Client: How does a helical minibinder hold on to a sheet where greasy side chains lie among charged ones? My target is a bacterial ester cyclase.

Target sequence: MKTLKFFCLAFVGTLLFATTSCENAPKNDTSECGDLVIHAEKLSQNIKKYESVWDKIVNERKIDLINTDMFEKDVVLVTSPENIKGIEAFKAYYNNYLVGFSDVKFTIIDAYGQDDRIVKHWRFEGKHTGLFFGIPATGKSVDIEGVTLVKMKNGKIAQEQDFVDNLEFMNQLGIIPKQ

Starting binder: SEEILKEGERRLKVLKELYEKVAKEKLELLTEEEKAMLEFINYILDQFEKLLNYAYSDQKESMRMAQYIANFLEKNMKDFPYIYNLLMMLMKKS

A model of the two together, with the target as the first chain:
């Protein structure tokens, strides 16, 4: 038995062999296929919008795109010791990266979603030329990777949780002891 | 991959117990730089724990999401010997 994901392709030949297509599927199958296509298009659109907004925020340094157009008013960044909540706090947090680093290149290596969730694998390159979370400029260049877990709500970003390769990051900045 | 999660959980427990012992027994002997290092280590361990807990969550996840998470967890575990050595160094303060 195939998964609930039906292939809504053009119908070819008999109904049995074209059940991967919605055109001549039974009414129930056609409705379920249409729903799956709508969900897939919605997810694809959410991923594209998500990637685009973060590309502009970081690479084009457009911090003011952290607003209620693409972010929930009560957006949450899950972090330690406490979560960061709301547009202004979320914006202030990420502004540390834009203040701290020049020559930034942010690359979304891959992003995948299921339902209202997206997982983003990314690469961040830059030169530490400004104040970064209280760390004075080191002049060092960084090239680090990370993973971000994202929850969407009504087509907007509701929650992010960033998992940065922190030890490698600090090692590249030259601020941890060598072994 | 379930073996990766179980091994990560086991190694994390060891590191967290050592961290707690350092924080309880040696904090007042640490320099400000060493206290900052201890706080950074705690942050790293907490982030690893949170991602590990996400991997164990009851939420439905695609195989592709699971692969991204497992790869990142495995990469981070390669840092655990270094973190262990730092904690042991702090534990030897007198």
């Amino acid at each position: 038995m195939k998964t609930l994901k039906f292939f809504c392709l053009a119908f070819v030949g008999t109904l049995l062999f074209a059940t991967t297509s919605c055109e001549n599927a039974p009414k129930n199958d056609t409705s379920e296929c249409g729903d799956l296509v709508i969900h897939a298009e919605k997810l694809s659109q959410n991923i594209k919008k998500y990637e685009s907004v973060w590309d502009k925020i970081v690479n084009e340094r457009k911090i003011d795109l952290i607003n209620t157009d693409m972010f929930e008013k009560d957006v949450v960044l899950v972090t330690s010791p406490e979560n960061i909540k709301g547009i202004e706090a979320f914006k202030a947090y990420y502004n540390n990266y834009l203040v701290g680093f020049s020559d930034v290149k942010f690359t979304i290596i891959d992003a995948y979603g299921q339902d209202d969730r997206i997982v983003k694998h990314w690469r961040f390159e830059g030169k530490h030329t400004g104040l970064f979370f209280g760390i004075p400029a080191t002049g060092k260049s960084v090239d680090i990777e990370g993973v971000t877990l994202v929850k969407m709500k009504n087509g907007k970003i509701a929650q992010e949780q960033d998992f940065v390769d922190n030890l490698e990051f600090m090692n590249q900045l030259g601020i941890i002891p060598k072994q | 991959s379930e073996e990766i999660l179980k091994e990560g959980e086991r190694r994390l427990k060891v590191l967290k117990e050592l961290y707690e012992k350092v924080a309880k027994e040696k904090l007042e002997l640490l320099t400000e730089e060493e206290k900052a290092m201890l706080e950074f280590i705690n942050y790293i361990l907490d982030q690893f724990e949170k991602l590990l807990n996400y991997a164990y969550s009851d939420q439905k996840e695609s195989m592709r999401m699971a692969q991204y998470i497992a790869n990142f967890l495995e990469k981070n575990m390669k840092d655990f010997p270094y973190i262990y050595n730092l904690l042991m160094m702090l534990m030897k303060k007198s």

Consultant: It has to cover the nonpolar surface while accommodating the charges. Binder helices 2 and 3 lie across target Val119, Val147, Leu149, Phe163 and Leu167, bordered by target Asp110, Arg117 and Asp165. All structures and effects on binding here are computed predictions, not measurements.

Client: What happens with Lys50→Ile, Met63→Pro and Leu86→Tyr?

Consultant: This candidate comes out far ahead in the prediction, and all three substitutions carry forward. On helix 2, Ile50 gives up lysine's hydrogen bonds to target Thr79 and Ser80 but stays against target Phe163, which plausibly prefers a nonpolar neighbour. Positions 63 and 86, on helix 3, make no steady contact before or after. The binder shifts, and its Tyr54 gains a hydrogen bond to target Gln161. No single substitution can take the credit.

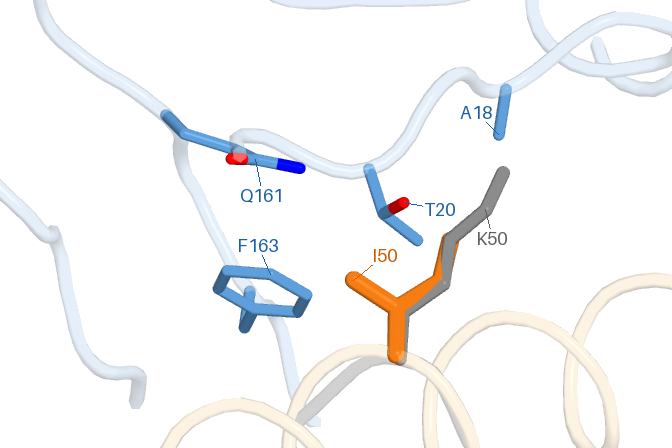
Lys50→Ile near target Ala18, Thr20, Gln161 and Phe163, with the old binder overlaid on the new pose (old side chain gray, new orange, target blue). Here and below, any dashes link polar atoms that lie close in one sampled model; a bond that most other predictions lack is treated as absent in the text.

Client: And Glu32→Trp, Gln47→Tyr and Phe72→Leu?

Consultant: They are expected to hurt badly. Glu32 forms a salt bridge with target Lys5, Gln47 rests on target Phe163, and Phe72 covers target Gly146, Val147 and Phe163. The variant cannot be placed reliably, so its contacts are unknown. Losing a flat ring over the sheet is one possible cause.

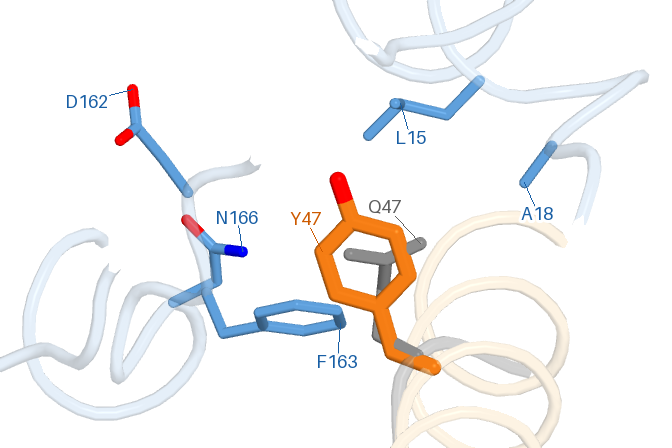
Gln47→Tyr, overlaid on the earlier pose, near target Asp162, Phe163 and Asn166.

Client: What about Tyr43→Arg, on helix 2?

Consultant: It comes out behind in the prediction. Tyrosine lies against target Phe11; arginine keeps that contact and adds a hydrogen bond to the backbone of target Cys8. A ring may suit this nonpolar spot better than a charge does.

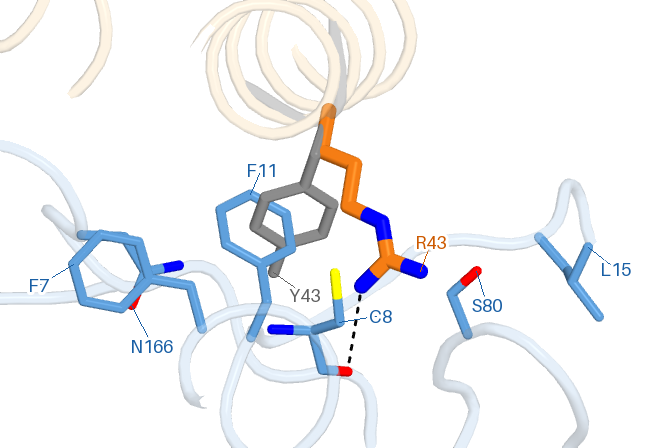
Tyr43→Arg beside target Phe7, Cys8 and Phe11.

Client: How do Glu33→Val, Tyr54→Met and Arg64→Tyr fare?

Consultant: The prediction puts them far behind. Val33 loses glutamate's contact with target Met1. Met54 still reaches target Leu149 but lacks tyrosine's contacts with target Phe163 and Gln161, while position 64 stays on target Tyr112. Thinner packing at 54 is a suspect, though the substitutions aren't separated.

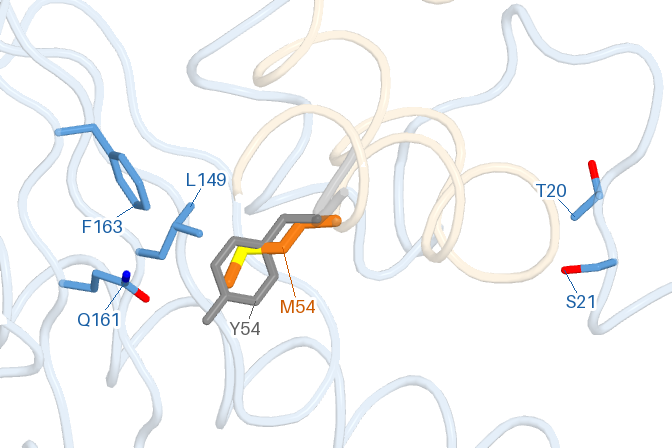
Tyr54→Met with target Leu149, Gln161 and Phe163.

Client: Suppose we take Glu39→Met, Tyr68→Asn and Asp79→Val?

Consultant: That set is expected to hurt greatly. Glu39 has no steady partner, Tyr68 covers target Asp110, Tyr112 and Val119, and Asp79 touches target Leu167 near the like charge of target Asp165. No dependable arrangement emerges for the variant, so I can only infer that small, polar asparagine may cover the sheet poorly.

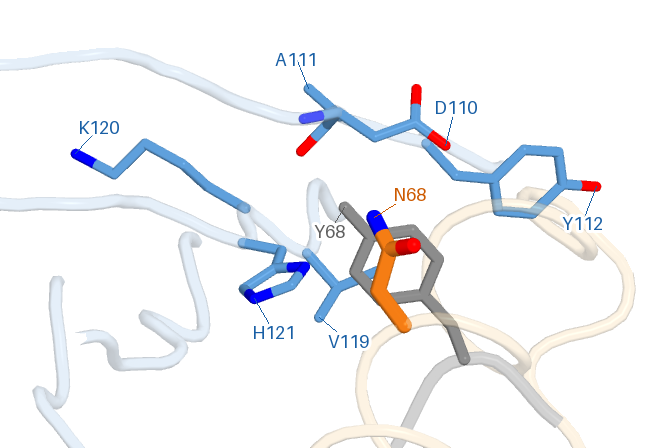
Tyr68→Asn, overlaid on the earlier pose, near target Asp110, Tyr112 and Val119.

Client: What does Tyr82→Glu do on helix 3?

Consultant: It comes out level in the prediction, so tyrosine stays. Glutamate keeps the contact with target Leu167 but loses target Gln179 and a hydrogen bond to the backbone of target Pro177. Those contacts with the target's tail seem to add little.

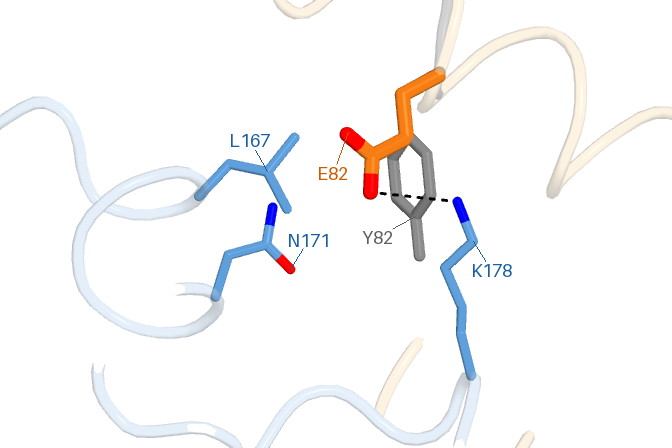
Tyr82→Glu near target Leu167, Asn171 and Lys178, with the old binder overlaid on the new pose.

Client: And Glu33→Leu, Asp58→Glu and Met65→Trp?

Consultant: This candidate falls far behind in the prediction. On helix 3, Met65 nestles among target Tyr112, Arg117, Ile118 and Val119; tryptophan retains only Val119, and the binder shifts. Position 58 keeps its salt bridge to target Arg117, while 33 loses target Met1. A rigid ring may not fit where flexible methionine does, but the blame could be shared.

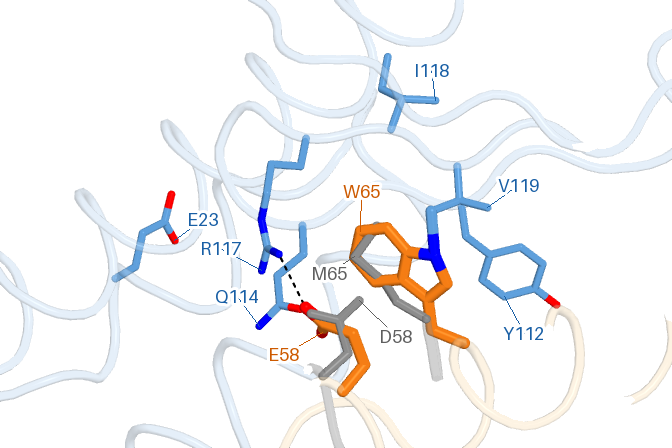
Met65→Trp and Asp58→Glu with target Tyr112, Arg117, Ile118 and Val119.

Client: How about Ile83→Tyr, on helix 3?

Consultant: It is expected to hurt. Isoleucine only grazes target Leu167, whereas tyrosine presses against it. But the binder moves: its Ile44 leaves that leucine, and its Met37 and Phe40 leave target Ile176. The added bulk seems to disturb neighbouring packing.

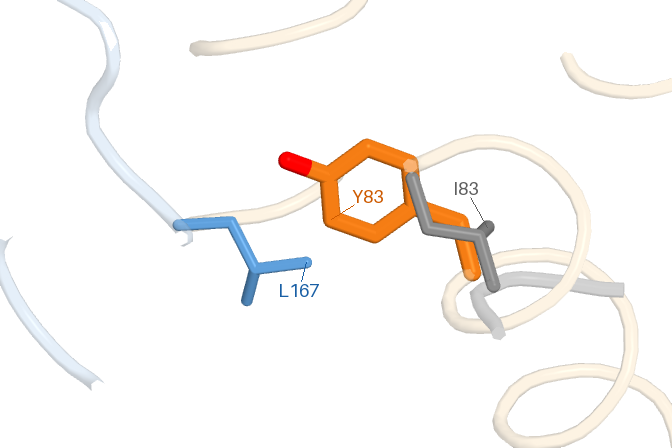
Ile83→Tyr beside target Leu167.

Client: What of Leu51→Val, on helix 2?

Consultant: The prediction places it far behind. Both side chains touch target Phe163, but with valine, binder Tyr54 loses target Gln161 and Phe163. Valine is shorter and less comfortable in a helix, which may weaken this central packing.

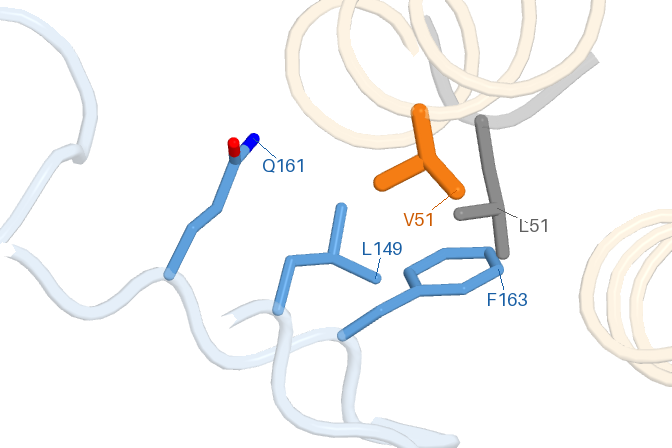
Leu51→Val with target Leu149, Gln161 and Phe163.

Client: And Ile44→Phe, Ile50→Ser and Ser62→Phe?

Consultant: Together they are expected to hurt. Phe44 only brushes target Leu167, where isoleucine sits snugly. Ser50 still meets target Phe163 but offers less nonpolar surface. In the loop, Phe62 trades a hydrogen bond to target Gln114 for packing against it and target Arg117. Any of these could contribute.

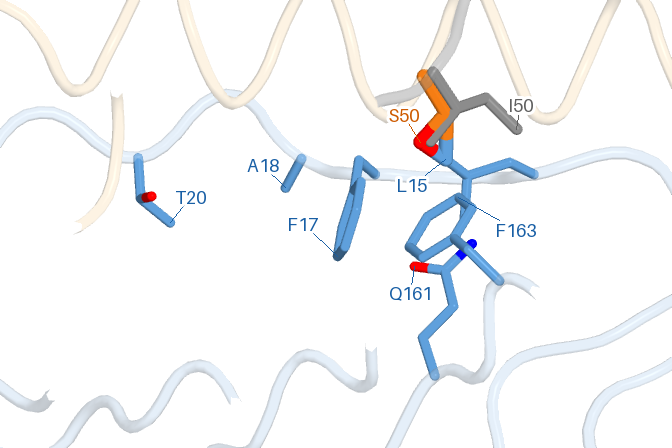
Ile50→Ser near target Leu15, Phe17, Gln161 and Phe163.

Client: What happens with Tyr54→Trp, on helix 2?

Consultant: It trails the best design so far by a wide margin in the prediction. Tryptophan keeps target Leu149 but exchanges target Phe163 and Gln161 for Arg117 and Val119. With methionine also in a losing candidate, tyrosine's particular size and shape may matter here.

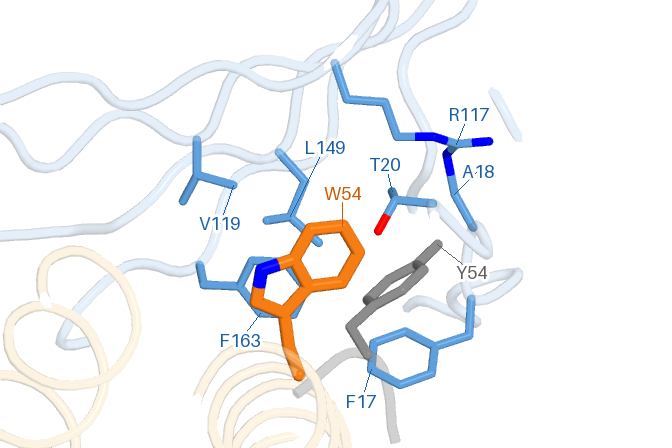
Tyr54→Trp among target Arg117, Val119, Leu149 and Phe163.

Client: How about Glu32→Arg, Glu39→Leu and Phe40→Ile, all on helix 2?

Consultant: They come out behind in the prediction. Arg32 loses the salt bridge to target Lys5, and position 39 still has no steady partner. Phe40 spans target Cys8, Asn166, Leu167, Met170 and Ile176; isoleucine keeps only Met170, and the binder shifts. This candidate cannot tell us which loss matters.

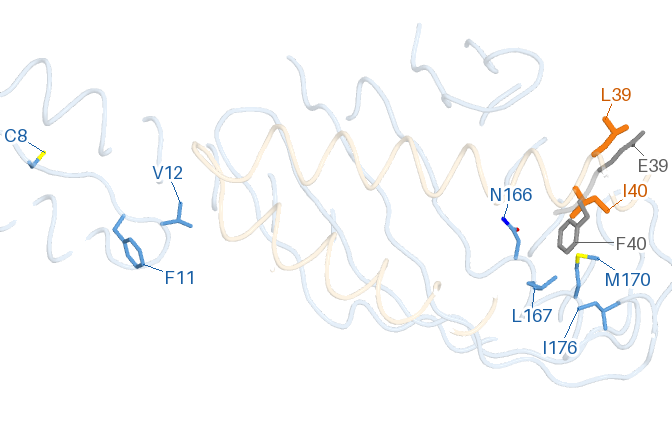
Phe40→Ile and Glu39→Leu near target Cys8, Leu167, Met170 and Ile176.

Client: And Asp58→Ile, late in helix 2?

Consultant: It is expected to help, and joins the best design so far. Aspartate's salt bridge to target Arg117 gives way to a glancing touch. Binder Leu51 gains target Leu149, while binder Tyr54 loses target Gln161 and Phe163, so those tyrosine contacts appear dispensable. The contacts don't clearly explain the gain; perhaps isoleucine suits the helix better than aspartate.

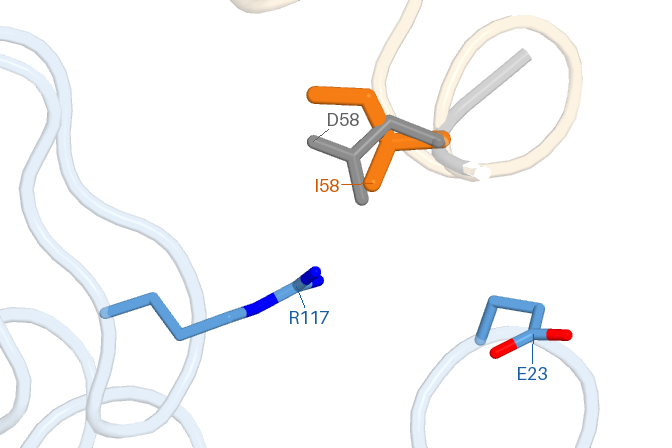
Asp58→Ile near target Glu23 and Arg117.

Client: What does Tyr68→Ile do on helix 3?

Consultant: It comes out ahead in the prediction and is kept. Tyrosine hydrogen-bonds to target Asp110 and leans on it and target Tyr112. Isoleucine drops the bond, keeps the packing, and also reaches target Ala111, Val119 and His121. Binder Arg64 now forms a salt bridge with target Asp110. A compact nonpolar side chain probably seats better on these strands.

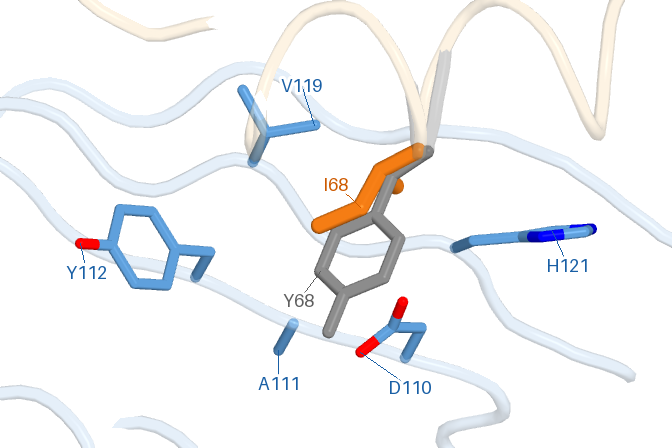
Tyr68→Ile with target Asp110, Ala111, Tyr112, Val119 and His121, the old binder overlaid on the new pose.

Client: What about Asn76→Thr, Asp79→Thr and Ile83→Thr, along helix 3?

Consultant: The prediction is essentially unchanged, and they aren't adopted. Thr76 touches target Asp165 without asparagine's hydrogen bond. Thr79 removes a negative charge near target Asp165 and Glu168, while Thr83 loosens contact with target Leu167. Relieved repulsion may offset the losses.

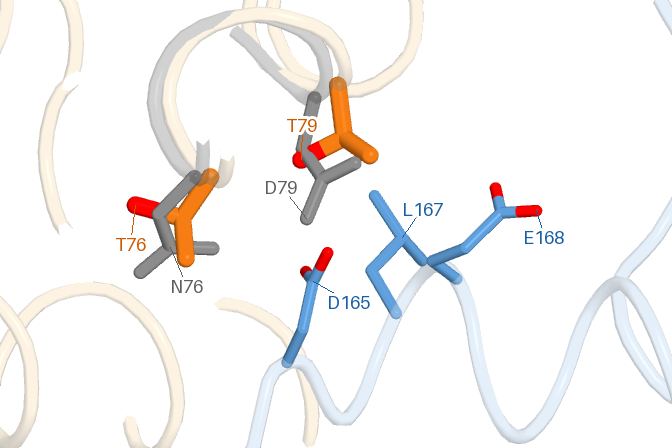
Asp79→Thr and Asn76→Thr beside target Asp165, Leu167 and Glu168.

Client: And Phe40→Thr?

Consultant: It is expected neither to help nor to hurt, so phenylalanine stays. Threonine keeps target Met170 but loses the ring's other partners, including target Phe7, Leu167 and Ile176. The contacts don't explain this tolerance, which cautions against blaming position 40 for the earlier candidate with Ile40.

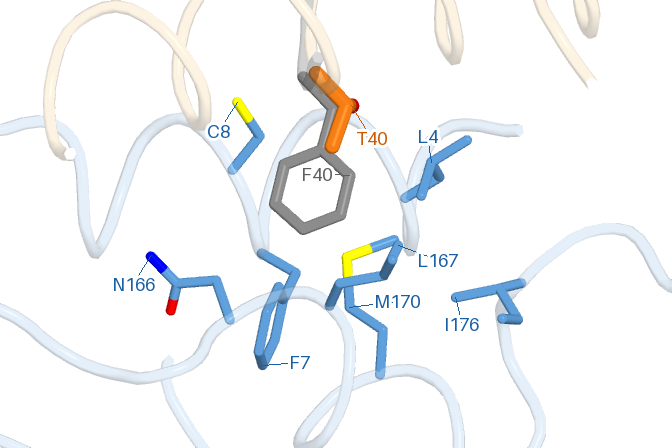
Phe40→Thr near target Phe7, Leu167, Met170 and Ile176.

Client: Which design ranks highest overall?

Consultant: The one with Lys50→Ile, Asp58→Ile, Met63→Pro, Tyr68→Ile and Leu86→Tyr, which is far ahead of the start in the prediction.

Its sequence: SEEILKEGERRLKVLKELYEKVAKEKLELLTEEEKAMLEFINYILDQFEILLNYAYSIQKESPRMAQIIANFLEKNMKDFPYIYNYLMMLMKKS

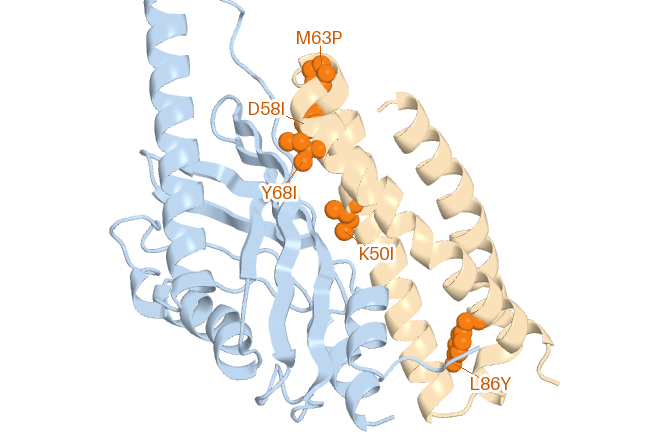
The whole final complex, with the target pale blue, the binder pale orange and side chains that differ from the start as orange spheres.

Client: So what does this target want from a binder?

Consultant: The predictions favor closely fitted, largely nonpolar side chains over the sheet. Single substitutions support binder Leu51 against target Phe163, Tyr54 against target Leu149, compact Ile68 against target Tyr112 and Val119, and isoleucine over aspartate at 58. Combined substitutions suggest, less firmly, nonpolar Ile50, flexible Met65 and aromatic Phe72. At the rim, binder Glu32, Arg64 and Lys75 pair with target Lys5, Asp110 and Glu145, though their individual worth is untested.

The predictions disfavor valine at binder position 51, bulkier rings at 54 or 83, and arginine at 43. Positions 40 and 82 tolerate losing contacts, so fit in the core appears to matter more than the sheer extent of contact.